# Minibinder design against an Oceanospirillaceae prepilin-type protein

The target is a prepilin-type cleavage/methylation domain-containing protein from an Oceanospirillaceae bacterium, possibly a single domain of it.

Target sequence: MVRAKVQGFSLLEVNMAMAILALGMGGIMTSYLAVGHRVQYGYQQQQAQLIIEQMVAVLPLYGEHIAWLQAQSSPTHKPQQCWRGQVCDQQQMLKTWWAYWAGYIAKYLPAGKCSLTCQGTCISGGRLQIQISWQGGALIPSNCESRHCLTIDWPL

Starting binder: NNSSSDAGLSLEERMENEHRRQTKEMYKQSMKDHKGFTAYFKKAGDKKKAKIVKATLERVKEQDKAV

Modelled complex:
């Protein structure tokens, strides 16, 4: 140093540097948590999308039975035995599909739920509204009040 | 299997590996169930529903390979 003084840093300058470092380290930790939540949300969104696309492909094939399904109690989380040799009519098979979807959603999405609503009629000429919702995270904005959701509106 | 490969990984990498494992488990179960659905509709002679379920099975297989 050209000057013989001990002029390097003041106590204020050291305190300010430490404060800046602390804010930077806090920012780094928040970024790690945010990345983990975004990865988790990405997988959850992918899983929800897979299920809702299956619903849209299958439900219109059951026609008038959709109104009956809408009136039913929530089924079990597991598929019924229709594909394991039990003879099922159209309503039993539709309930089996719903149990399958609801079971996957509950297993792979935290507090996962699905719902079905018809607009107008549940047959040709109406519209089908399907929603899958699951527990929202603090770092990813919820789009259904306090929950994440995926909604589709499909013409019948 | 991710248990032996997680040692020494960052937190982010461990979270990614766990999410990948869960996603693969989901696809494996989905493939099993859709094989059952496909067989049911083929046995019942319902070609249209069997085709839709089989198409979903092929999508799940593709997604499983991508993970």

All structures here were computed, and each change in binding is a model's prediction of interface quality rather than a measurement.

## Trial 1: positions 12 and 23

The binder's first helix was mutated from E to L at position 12 and from T to K at position 23. The starting design had no dependable placement on the target, so neither original residue had known partners. Predicted binding was weaker. The variant also lacked a reliable pose, leaving no contacts to explain the drop.

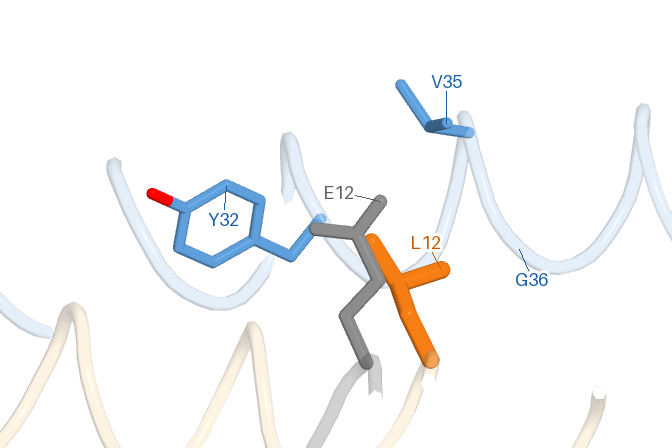
E to L at position 12 near target Y32, V35 and G36, with the old side chain gray, the new one orange and target residues blue. These views use one predicted model apiece and draw its polar contacts as dashes; the description keeps to bonds found in a majority of the models.

## Trial 2: positions 37 and 41

Two first-helix aromatics with no established contacts were replaced, F to G at position 37 and F to E at position 41. The pair weakened predicted binding, and the pose stayed uncertain. Glycine tends to destabilize helices and both mutations removed hydrophobic surface, either of which may have mattered.

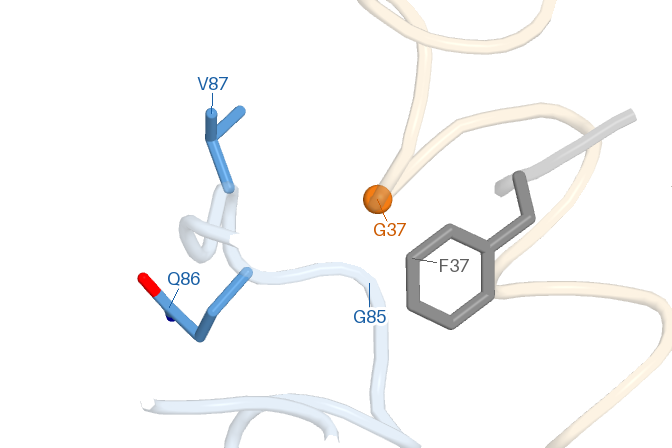
F to G at position 37 near target G85, Q86 and V87, with the old binder overlaid on the new pose.

## Trial 3: positions 16 and 37

The starting design next received E to Y at position 16 and F to A at position 37, again without known partners for either. Binding was predicted to be weaker, and no clear pose emerged. Alanine suits a helix, so glycine's flexibility could not account for both setbacks involving position 37.

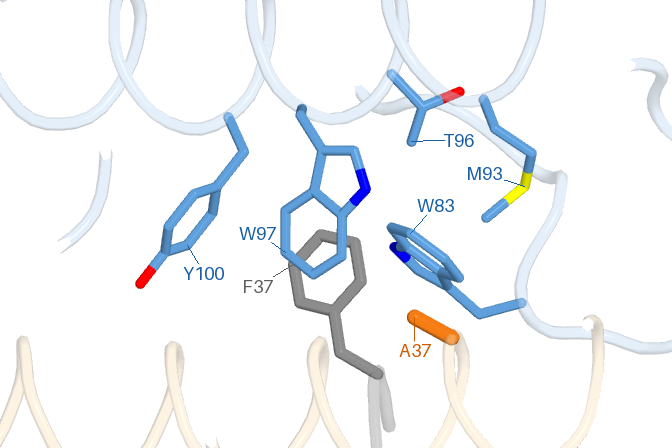
F to A at position 37 among target W83, M93, W97 and Y100.

## Trial 4: positions 22 and 41

This trial combined Q to R at position 22 with F to N at position 41, two first-helix sites with unresolved contacts. Predicted binding fell, and the model still could not place the binder. A polar replacement for F41 had again accompanied a loss, though never on its own.

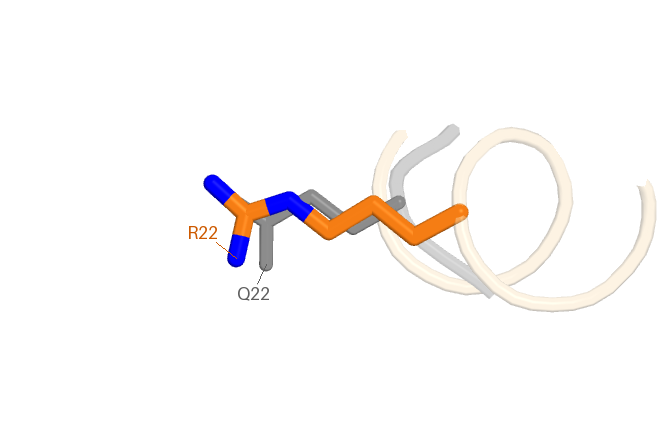
Q to R at position 22, with no target residue close enough to be drawn.

## Trial 5: positions 37 and 40

The mutations were F to H at position 37 and Y to V at position 40, about one helical turn apart and without assigned partners. The variant had weaker predicted binding and no trustworthy pose. Histidine kept a ring but made it more polar, while valine removed both a ring and a hydroxyl. Their effects could not be separated.

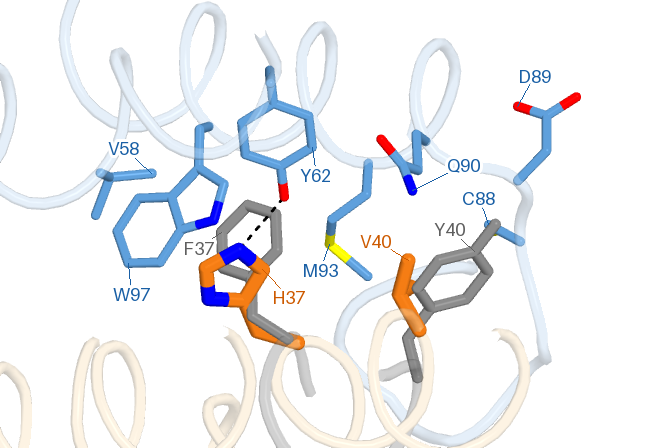
F to H at position 37 and Y to V at position 40 near target V58, Y62, M93 and W97, with the old binder overlaid on the new pose.

## Trial 6: positions 40 and 56

Y to T at position 40 was paired with T to H at position 56, in the second helix. Neither had defined contacts. Once more predicted binding weakened, with no settled pose to explain why. The starting design remained the current lead.

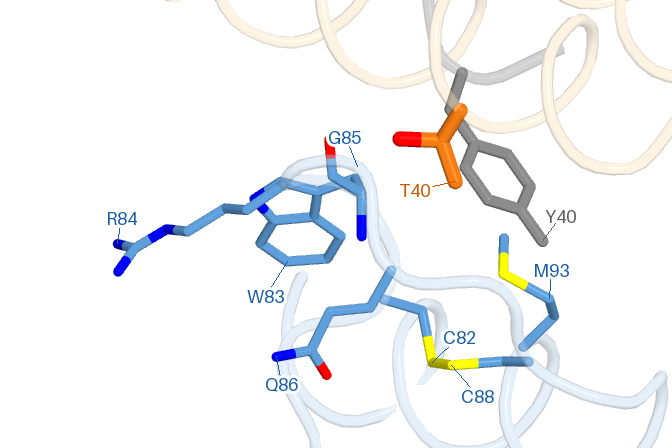
Y to T at position 40 near target C82, W83, Q86 and M93.

## Trial 7: positions 29 and 60

Each helix took one conservative mutation, Q to E at position 29 and V to I at position 60. The contacts of both original residues were unknown. Predicted binding became much stronger, and this variant became the current lead.

The binder now had a well-defined pose. Its E29 formed a salt bridge with target K107 and a hydrogen bond with Y108, and it lay against Y104, with which it also made a backbone hydrogen bond. Binder I60 rested on target L50. A carboxylate suits a site lined by lysine and tyrosines, and the longer isoleucine may have reached the leucine more easily. Either or both could have settled the pose.

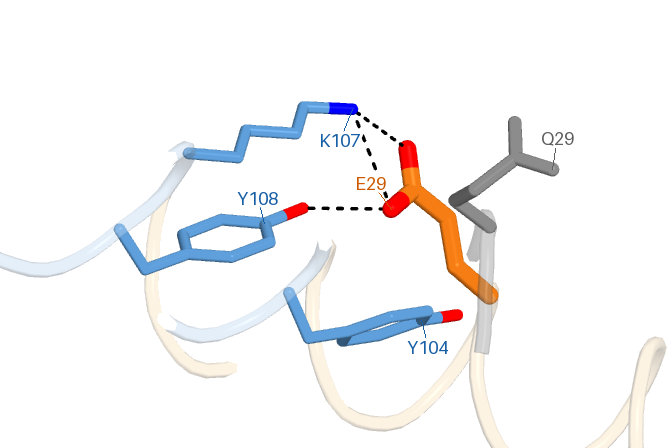
Q to E at position 29 beside target Y104, K107 and Y108.

## Trial 8: positions 29 and 52

The current lead was mutated from E to Q at position 29 and from I to F at position 52. Binder E29 had engaged target Y104, K107 and Y108, while I52 had sat against A57 and L61. Predicted binding was far weaker, and the pose became unreliable again.

Glutamine could not form the salt bridge, and phenylalanine may have been too bulky for its site. Keeping I60 did not preserve the pose against this pair.

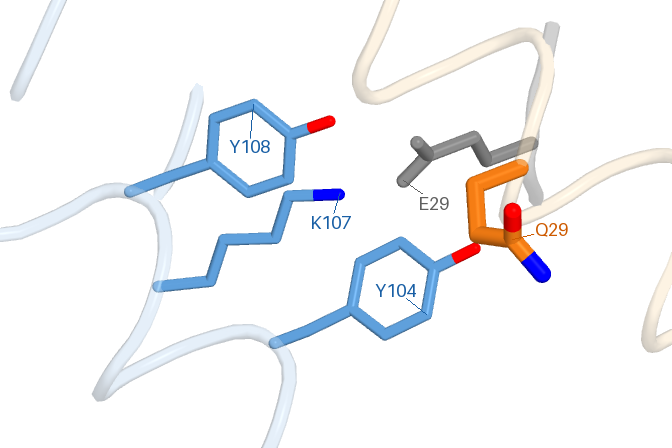
E to Q at position 29 near target Y104, K107 and Y108, with the variant overlaid on the earlier pose.

## Trial 9: positions 37 and 49

This trial made F to I at position 37 and K to N at position 49. Binder F37 had touched target W83, M93, W97 and Y100. Binder K49 had lain along L61 and Y62 and hydrogen-bonded to Q90. The result was stronger predicted binding, and both mutations were carried forward into the current lead.

Binder I37 kept only the contacts with W83 and W97, and N49 hydrogen-bonded to Y62. New hydrogen bonds also linked binder D33 to target Y100 and binder Y40 to the backbone of target C82. A more compact hydrophobic residue may have let these neighbors settle closer, although the asparagine could equally have driven the gain.

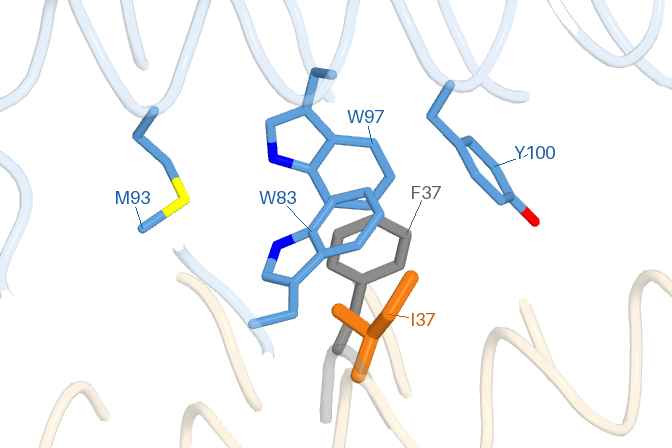
F to I at position 37 among target W83, M93, W97 and Y100.

## Trial 10: positions 30 and 37

S to A at position 30 came with I to F at position 37. Binder S30 had hydrogen-bonded to target Q54 and contacted Y104, partly through a backbone hydrogen bond. Binder I37 had touched W83 and W97. The model predicted weaker binding.

A30 retained the Y104 contacts but, lacking a hydroxyl, lost the bond to Q54. F37 additionally reached Y100, and binder F41 met target W97. The extra packing apparently did not offset the lost hydrogen bond, or the phenylalanine was itself a poorer fit.

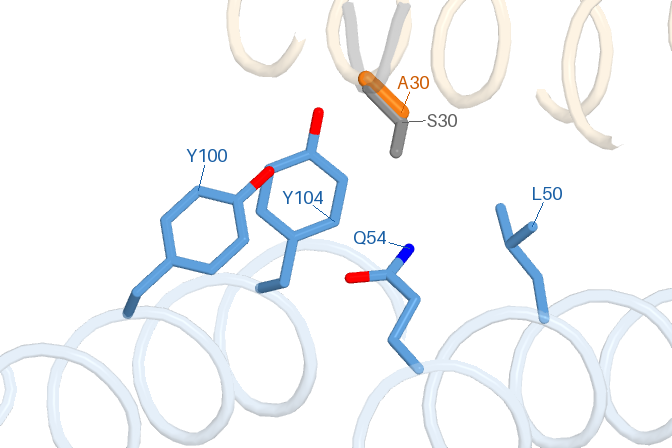
S to A at position 30 near target L50, Q54, Y100 and Y104.

## Trial 11: positions 34 and 37

Here H to W at position 34 accompanied I to F at position 37. Binder H34 had rested on target Q54 and Y100, and I37 on W83 and W97. Predicted binding was essentially unchanged, so the current lead was kept.

W34 extended the packing to V58 and W97 and hydrogen-bonded to Y100. F37 again reached Y100, and binder F41 again touched W97. The site evidently had room for tryptophan, which may have offset a cost from F37, but the broader contact brought no net benefit.

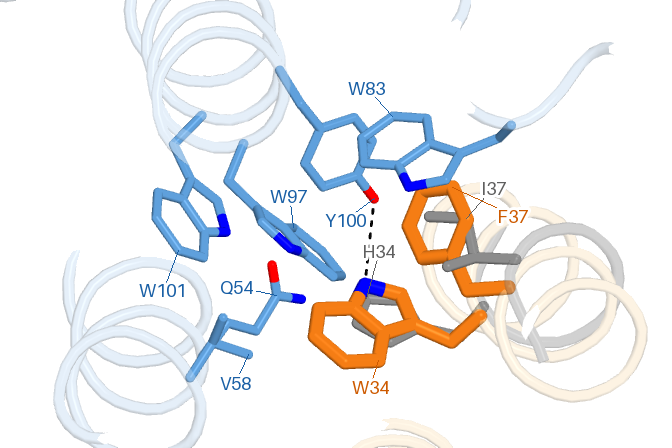
H to W at position 34 and I to F at position 37 near target Q54, V58, W83, W97 and Y100.

## Trial 12: positions 37 and 49

The mutations were I to F at position 37 and N to L at position 49. Binder I37 had contacted the target's W83 and W97, and N49 had hydrogen-bonded to Y62. Predicted binding declined.

L49 exchanged that hydrogen bond for packing against V58, L61 and Y62, while F37 added Y100. Distant contacts shifted too: binder E16 and R20 left target Y43, and binder T23 moved from Q46 to Y43. The larger side chains may have repositioned the first helix, or the bond to Y62 may have been worth more than the packing.

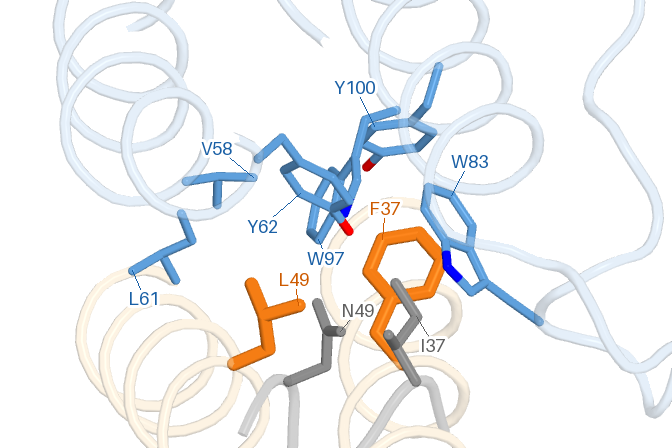
I to F at position 37 and N to L at position 49 near target V58, L61, Y62, W83 and W97.

## Trial 13: positions 12 and 29

E to Q at position 12 was combined with E to Y at position 29. Binder E12 had touched target V35, and E29 had bonded with Y104, K107 and Y108. Predicted binding dropped sharply, and the model could no longer place the binder reliably.

Tyrosine removed the charge facing K107 and may have crowded the target's tyrosines. Without a pose this remained conjecture, and a contribution from Q12 could not be excluded.

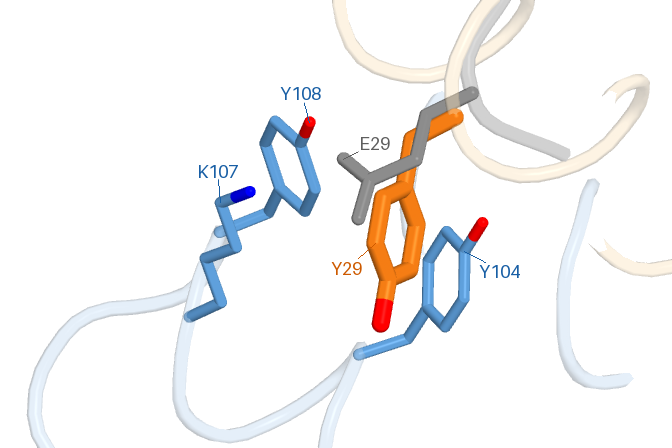
E to Y at position 29 near target Y104, K107 and Y108, with the variant overlaid on the earlier pose.

## Trial 14: positions 11 and 29

This variant carried L to R at position 11 and E to S at position 29. Binder L11 had no consistent target contact, whereas E29 engaged Y104, K107 and Y108. Predicted binding stayed about level, and the current lead was retained.

R11 likewise found no stable partner, and binder E12 lost its contact with V35. S29 gave up K107 and Y108 but kept the packing and backbone bond with Y104, adding another hydrogen bond to it. The salt bridge was therefore dispensable in this variant, perhaps because a small polar residue could secure Y104 instead.

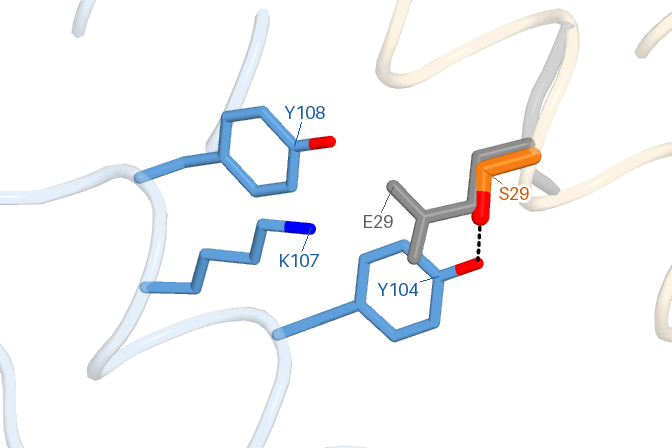
E to S at position 29 beside target Y104, K107 and Y108.

## Trial 15: positions 23 and 29

T to I at position 23 was tested with E to K at position 29. Binder T23 had touched target Q46 and hydrogen-bonded to Q47, and E29 had bridged to K107 alongside its tyrosine contacts. Together they gave weaker predicted binding.

I23 lay against Y43, Q46 and Q47 without the hydrogen bond. K29 kept only the packing and backbone bond with Y104. Binder E16 and R20 also left target Y43, and I60 left L50. Repulsion from K107 and the missing threonine hydroxyl were both plausible causes.

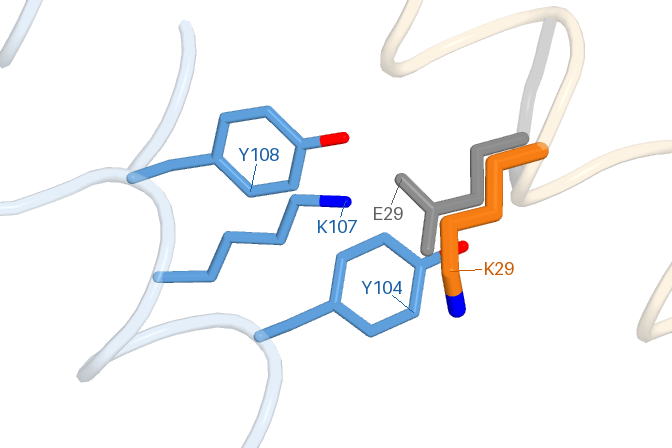
E to K at position 29 beside target Y104, K107 and Y108.

## Trial 16: positions 25 and 67

The mutations were E to F at position 25 and V to R at position 67, the binder's C-terminus. Binder E25 had only grazed target Y108, and V67 had only brushed Q46. Binding was predicted to be much weaker.

F25 had no lasting contact, and R67 only skimmed target Q46 and Q49. Elsewhere, binder E16 and R20 lost Y43, M15 shifted from G36 to V35, H34 gained a hydrogen bond to Q54, and I52 reached V58. These shifts did not readily explain so large a loss.

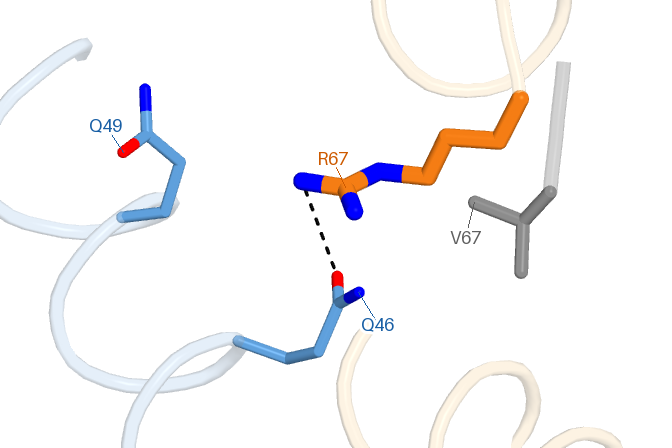
V to R at position 67 near target Q46 and Q49, with the old binder overlaid on the new pose.

## The final design

The best design came from trial 9, with a confidently modelled interface and far stronger predicted binding than the start. It carried Q to E at position 29, F to I at 37, K to N at 49 and V to I at 60.

Final binder: NNSSSDAGLSLEERMENEHRRQTKEMYKESMKDHKGITAYFKKAGDKKNAKIVKATLERIKEQDKAV

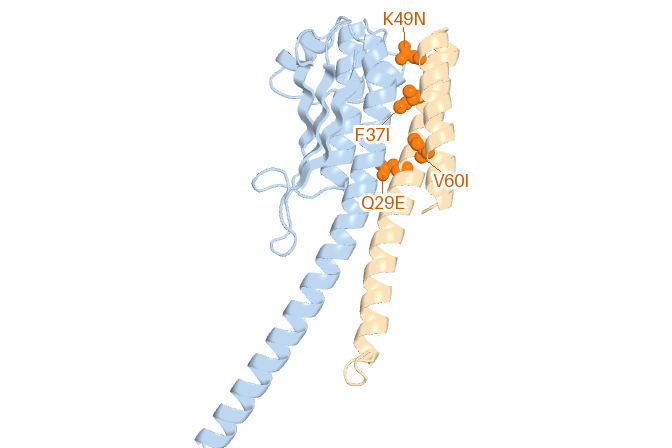
The final complex, with the target pale blue, the binder pale orange and side chains that differ from the start as orange spheres.

## What the predictions favor on this target

The predictions favored polar partners for the target's Y100, Y104, K107 and Y108. Glutamate at binder position 29 fitted this patch and serine was tolerated, while variants with glutamine, tyrosine or lysine fared worse. Binder S30 and D33 extended the network to target Q54, Y100 and Y104. Further out, T23 bonded to target Q47 and N49 to Y62.

Hydrophobic residues carried much of the remaining interface. Binder M26 lay among target L50, I51, Y104 and Y108. Binder I37, Y40 and F41 covered the patch formed by target W83, M93 and W97, with Y40 also hydrogen-bonding near C82. On the second helix, I52 met target A57 and L61, and I60 met L50.

The predictions argued against replacing the hydrogen-bonding residues at binder positions 23, 30 and 49 with nonpolar ones, and against adding bulk simply to gain contact. They also favored keeping binder E16 and R20 against target Y43, since that contact vanished in several weaker variants. Every trial paired two mutations, so these preferences remain inferences about individual positions.